# Engineering a Minibinder for the Transcriptional Regulator Xre

The target, from the Xre transcriptional regulator of Sphingomonadales: MERKSVVTRVPKVEVPVVDVAAIRASTGLSQSAFARSIGVPKGTLLNWEHGRRRPTGPAQVLLAMIAKKPSLVSELLR

The starting minibinder, 94 residues long: SDEYEEIIELFILAGRMMLRDPSPDFYKLFITALKIFRRILRDMGSSGDIRILERILREAEENGGDKERRRRSVEEALRFLRRVLREIRRKRSQ

Predicted complex (target, then binder):
Amino acid sequence: MERKSVVTRVPKVEVPVVDVAAIRASTGLSQSAFARSIGVPKGTLLNWEHGRRRPTGPAQVLLAMIAKKPSLVSELLR
Amino acid sequence: SDEYEEIIELFILAGRMMLRDPSPDFYKLFITALKIFRRILRDMGSSGDIRILERILREAEENGGDKERRRRSVEEALRFLRRVLREIRRKRSQ
Repeated sequence: MERKSVVTRVPKVEVPVVDVAAIRASTGLSQSAFARSIGVPKGTLLNWEHGRRRPTGPAQVLLAMIAKKPSLVSELLR
Repeated sequence: SDEYEEIIELFILAGRMMLRDPSPDFYKLFITALKIFRRILRDMGSSGDIRILERILREAEENGGDKERRRRSVEEALRFLRRVLREIRRKRSQ
């Protein structure tokens, strides 16, 4: 069981998206490549990783999907 | 597998959130997430469902500037994935 440092308030879903940097690291992608793969500006990703903004709505769920199976991100780059 | 079920459930949650706030930015992320299911359906051997997903993606990627069209695309995607989820669950119970 992977240890998670912080659990955000996600009242109905038990999949935390708090640690965006850890999710990206699990994919092996740089910040630039990861941002491109999920279709967000790099600045948005940096804000998420540094805690200045939280991903909301579909972004939080997309990150949770990638956390479940990081290899799926490769489909987005092709 | 159990992880594909969980991923589909997460996607259905995202679609419900999208129906409540169908902003263009959230819609773009929803389409991106939907592309992941090409891989999942391929891994499951569901060629007929892949063709259905490709049609849904093409329609969703067409001009999404209309809020009502975005809502309809999301509803269609959710209906499709709920059916896929029910099939997975039914096969596991047999």

The site centred on a nonpolar, largely helical surface formed by target P58, V61, L62, M65, L72 and L76, bordered by the charged K68, K69 and E75. The binder met it with helices 1 and 2.

All structures and binding outcomes described here were computed predictions, and none came from an experiment. Each mutant was made from the best design so far, called the parent, and was compared with it.

## The scaffold and the edges of the interface

The replacement K67R lay in binder helix 4, where the lysine had no lasting contact with the target. Predicted affinity was essentially unchanged, and the parent was retained. The arginine also stayed clear of the target, which probably explained why exchanging one positive side chain for another mattered little.

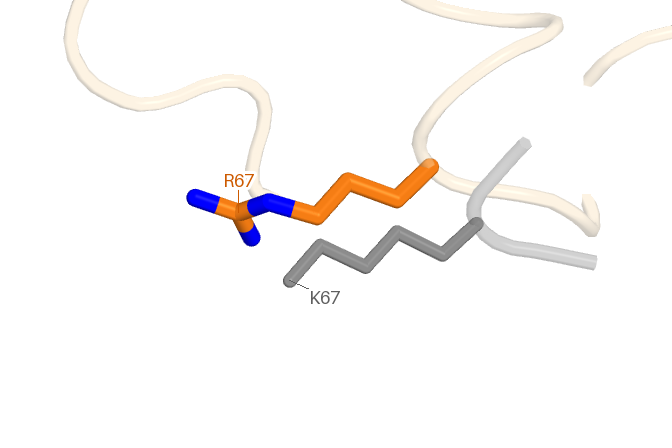
Binder replacement K67R, with the old side chain gray and the new one orange; target residues, blue in the close-ups, are too distant to appear here. In every panel, a dashed line is a polar contact in that particular model; the text counts only contacts that most of the models share.

L13G+I40D altered both contacting helices. Binder L13 had grazed target V13 and V61, while binder I40 had rested against target L72. Predicted affinity fell, and the mutant was discarded. It could not be placed reliably on the target. Glycine may have loosened helix 1, or aspartate may have been costly beside a leucine, but the two effects were not separated.

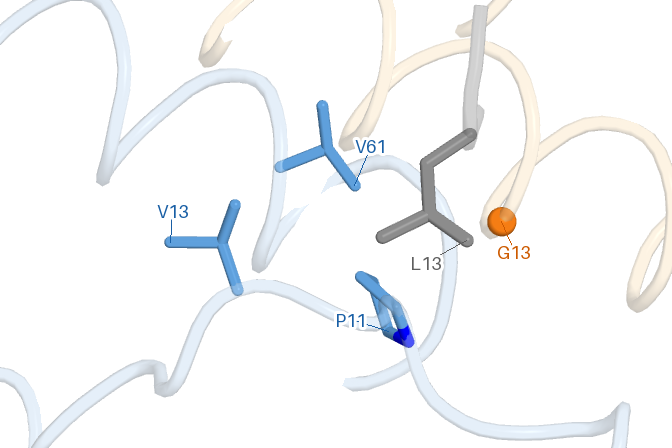
Binder replacement L13G with target P11, V13 and V61.

## Helix 1 around target M65

F11A removed an aromatic ring from helix 1 that had leaned on target M65. Predicted affinity rose, and this mutant became the parent. Alanine still touched that methionine, and new contacts joined binder M17 to target V61 and binder T32 to target L62. The smaller side chain seemed to let both helices settle closer to the surface.

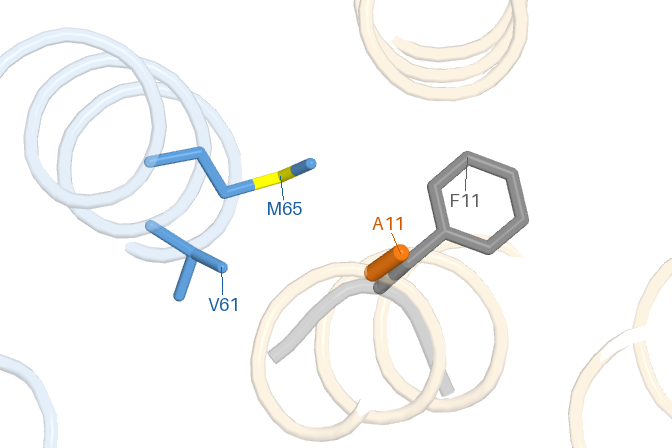
Binder replacement F11A with target V61 and M65.

One position earlier, L10Y exchanged a leucine that lay across target V61, A64, M65 and K68. The predicted effect was neutral, so leucine stayed. Tyrosine kept the same partners and also reached target P16. The position apparently had room for a ring, although the added contact brought no evident benefit.

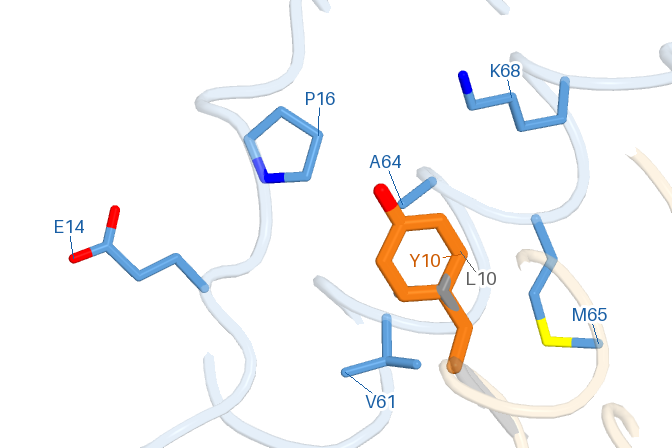
Binder replacement L10Y with target P16, V61, A64, M65 and K68.

A11S added a hydroxyl group to the binder alanine touching target M65. Predicted affinity decreased, and the parent kept its alanine. Serine made only a glancing contact with the methionine. Taken with F11A, this suggested that position 11 suited a side chain both small and nonpolar, since a hydroxyl gains little in return for giving up water beside a methionine.

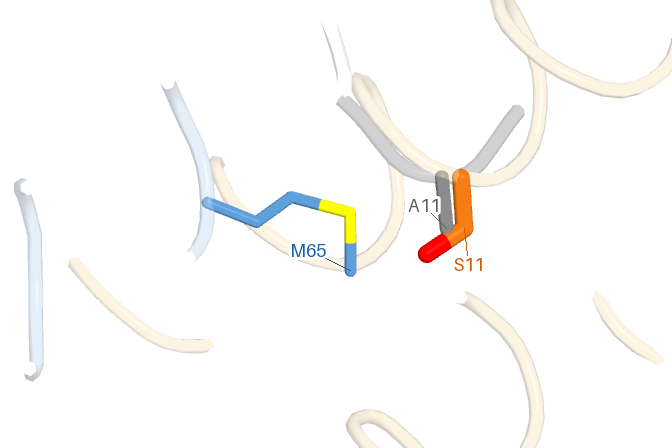
Binder replacement A11S with target M65.

## The charged border and the centre of helix 2

R39E reversed a charge in helix 2, where the arginine had lain against target L72 and E75. The predicted effect was strongly negative, and the replacement was not carried forward. No dependable bound arrangement emerged. Repulsion from target E75 was a plausible cause, at a cost that this parent's other contacts may have been unable to offset.

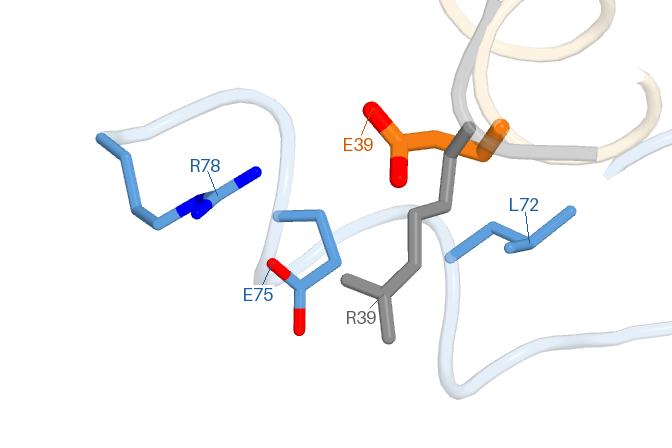
Binder replacement R39E with target L72, E75 and R78.

In the middle of helix 2, A33F enlarged an alanine that contacted target M65. The change was expected to hurt binding and was dropped. The mutant's position on the target was uncertain, so crowding could only be inferred: a phenyl ring probably did not fit where a methyl group already met the surface.

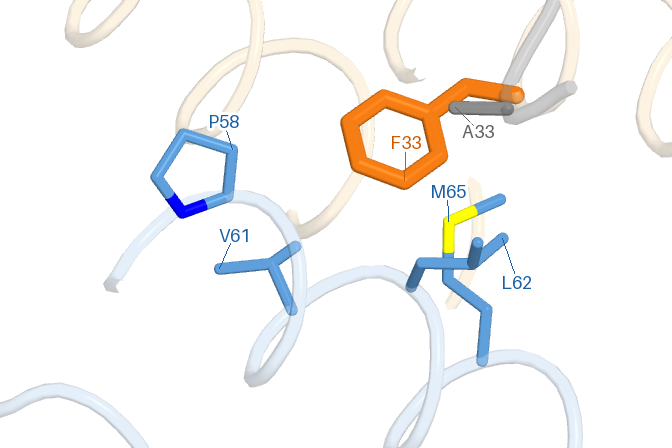
Binder replacement A33F with target P58, V61, L62 and M65.

E6K reversed a charge in helix 1, where the glutamate had run alongside target K68 and formed a salt bridge with it. Predicted affinity fell, so glutamate remained. The complex could no longer be modelled with confidence. Most likely, an attractive pair had been exchanged for two lysines that repelled each other.

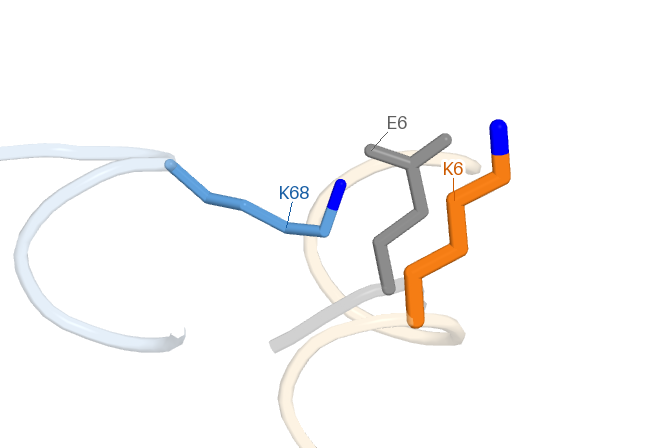
Binder replacement E6K with target K68.

## The two ends of helix 2

Near the start of helix 2, F26D put a short acidic side chain in place of a ring that had covered target P58. Predicted affinity increased, making this mutant the parent. Aspartate preserved the proline contact and formed a hydrogen bond to T56 in a target loop, although binder L10 lost touch with target K68. This end of the site seemed to favor a polar partner over nonpolar bulk.

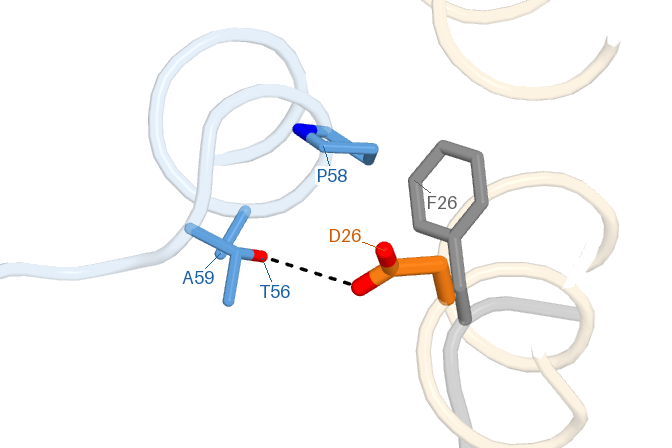
Binder replacement F26D with target T56, P58 and A59.

I40L+D43E made two conservative replacements at the helix's other end. Binder I40 had contacted target L72, and binder D43 had scarcely reached target K69. The predicted effect was positive, and both entered the parent. Leucine maintained the contact with target L72, glutamate formed a salt bridge with target K69, and binder T32 met target I38. Glutamate's extra methylene group offered a likely explanation, but neither replacement was tested alone.

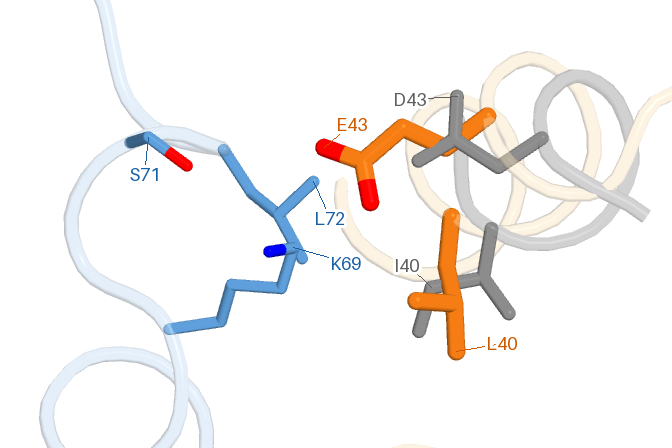
Binder replacements I40L+D43E with target K69, S71 and L72.

## The surface around target P58 and the rim at E75

A14L lengthened a helix 1 side chain that had sat against target V61. This replacement was expected to help, and it was adopted. Leucine contacted target P58 instead, while binder L29 also reached that proline and binder K35 reached target L77. Binder L13 parted from target V13, and binder D26 lost its hydrogen bond to target T56. The larger side chain may have filled spare room, though the scattered changes also suggested a shift in how the binder sat.

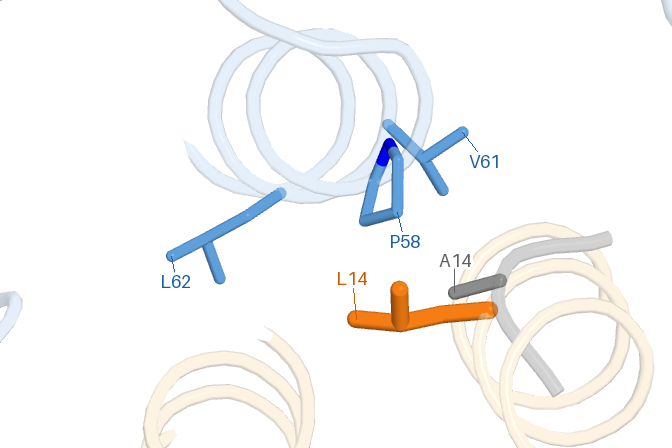
Binder replacement A14L with target P58, V61 and L62.

S23E+L29F+R39E combined a loop replacement with two in helix 2. Binder S23 had lacked a steady partner, and binder L29 had touched target P58, A59 and L62. Binder R39 had lain against target L72 and donated a hydrogen bond to its backbone. Predicted affinity rose, and all three passed into the parent.

Binder F29 kept the leucine's partners and extended to target V40 and W48, whereas binder E23 only brushed target T56. Binder L14 gained target V61 and L62, and binder D26 recovered its hydrogen bond. Against these gains, binder T32 lost a hydrogen bond to the backbone of target I38, and binder K35 left target L77.

Binder E39 touched target L72 and E75, close to the latter's negative charge. Because R39E alone had sharply lowered predicted affinity in an earlier parent, its presence here did not show that it helped. The broader reach of binder F29, or the replacements adopted in between, may have made it tolerable, but no single change could be credited.

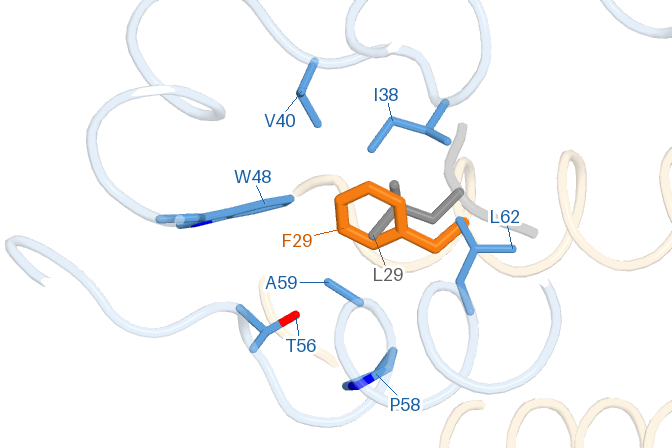
Binder replacement L29F with target V40, W48, P58, A59 and L62.

## The patch between target M65 and L76

I7Y+E23N+I36E changed both helices and the loop connecting them. Binder I7 had contacted target K68 and K69, binder E23 had skimmed target T56, and binder I36 had nestled among target M65, I66, L72 and L76. Predicted affinity decreased, and the parent stood.

Tyrosine met target M65, K69 and L72, while asparagine found no consistent partner. Glutamate kept only target I66 and L76, and binder F29 lost target P58. Placing a charge in a nonpolar patch was the likeliest cost, although the other replacements could have contributed.

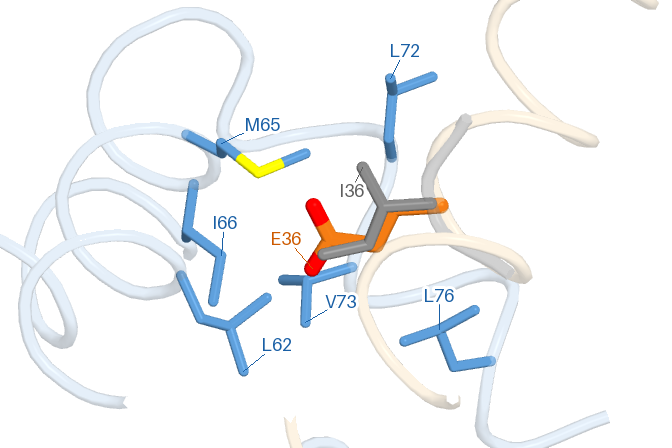
Binder replacement I36E with target M65, I66, L72 and L76.

I36L offered the same patch an isomer of the binder's isoleucine. Predicted affinity held about level, and isoleucine was kept. Leucine retained the old partners and added target V73, while binder F29 again lost target P58. The patch appeared to accept either branching pattern in a nonpolar side chain of this size.

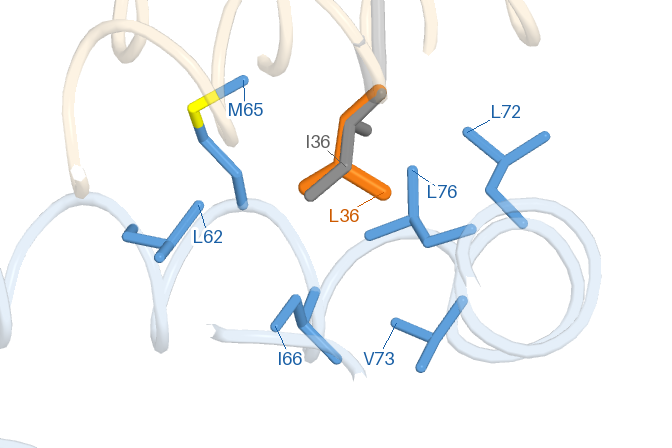
Binder replacement I36L with target M65, I66, L72, V73 and L76.

I7L+I36L+E62R joined that replacement to changes at binder I7, which had touched target K68 and K69, and binder E62, which lay off the interface in helix 3. The combination was expected neither to help nor to hurt, and was not adopted. Binder L7 contacted target M65 and K69, binder L36 traded target I66 for V73, and binder R62 remained out of contact. These exchanges probably left the nonpolar fit much as it had been.

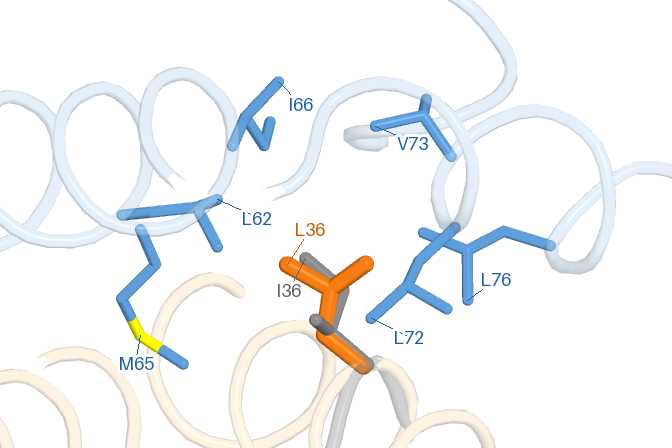
Binder replacement I36L in the triple mutant, with target M65, I66, L72, V73 and L76.

## The loop before helix 2

D25Q removed a negative charge from a binder loop position with no regular target partner. Predicted affinity showed no clear change, leaving the parent in place. Glutamine did not engage the target either. Binder L14 lost target V61 and L62, and binder K28 lost target G39, but the contacts did not explain why these losses mattered so little.

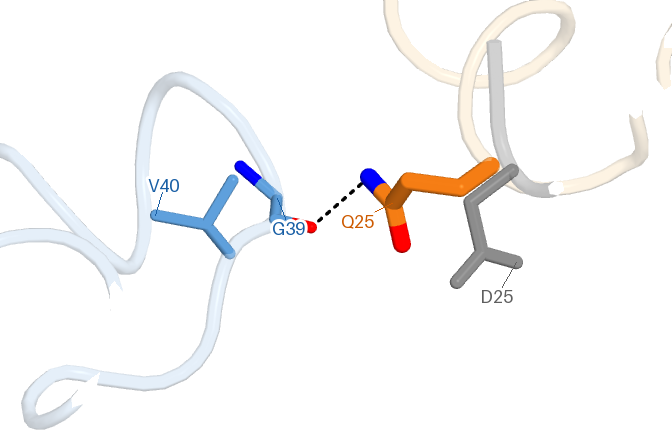
Binder replacement D25Q with target G39 and V40.

## The whole interface

The best design carried F11A+A14L+S23E+F26D+L29F+R39E+I40L+D43E. Its predicted affinity was far higher than that of the starting binder, and its interface was modelled with confidence.

Its sequence: SDEYEEIIELAILLGRMMLRDPEPDDYKFFITALKIFRELLREMGSSGDIRILERILREAEENGGDKERRRRSVEEALRFLRRVLREIRRKRSQ

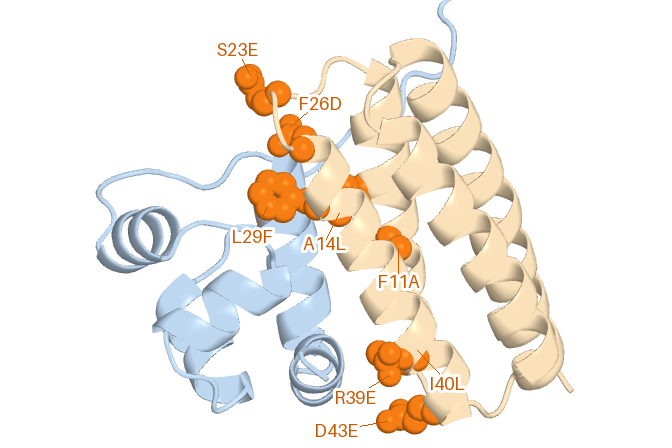
The final complex, with the target pale blue, the binder pale orange and the side chains that differ from the start shown as orange spheres.

The predictions favored a nonpolar centre with side chains sized to the available space. Alanine suited binder positions 11 and 33 against target M65, while leucines at 10 and 14 covered the surface around target V61. Isoleucine or leucine served at binder positions 36 and 40, beside target L72. Phenylalanine at binder position 29 reached target V40 and W48, although it was assessed only in combination.

Around this centre, the favored design supplied complementary polar groups. Binder D26 formed a hydrogen bond with target T56, binder E6 paired with target K68, and binder E3 and E43 paired with target K69.

The predictions argued against a bulky ring at binder position 11 or 33, serine at 11 and lysine at 6. Less directly, they disfavored acidic residues at 36 or 40 and glycine at 13, each seen only alongside other replacements. Glutamate at binder position 39 called for caution: it sat beside target E75 and was tolerated only after other parts of the interface had changed.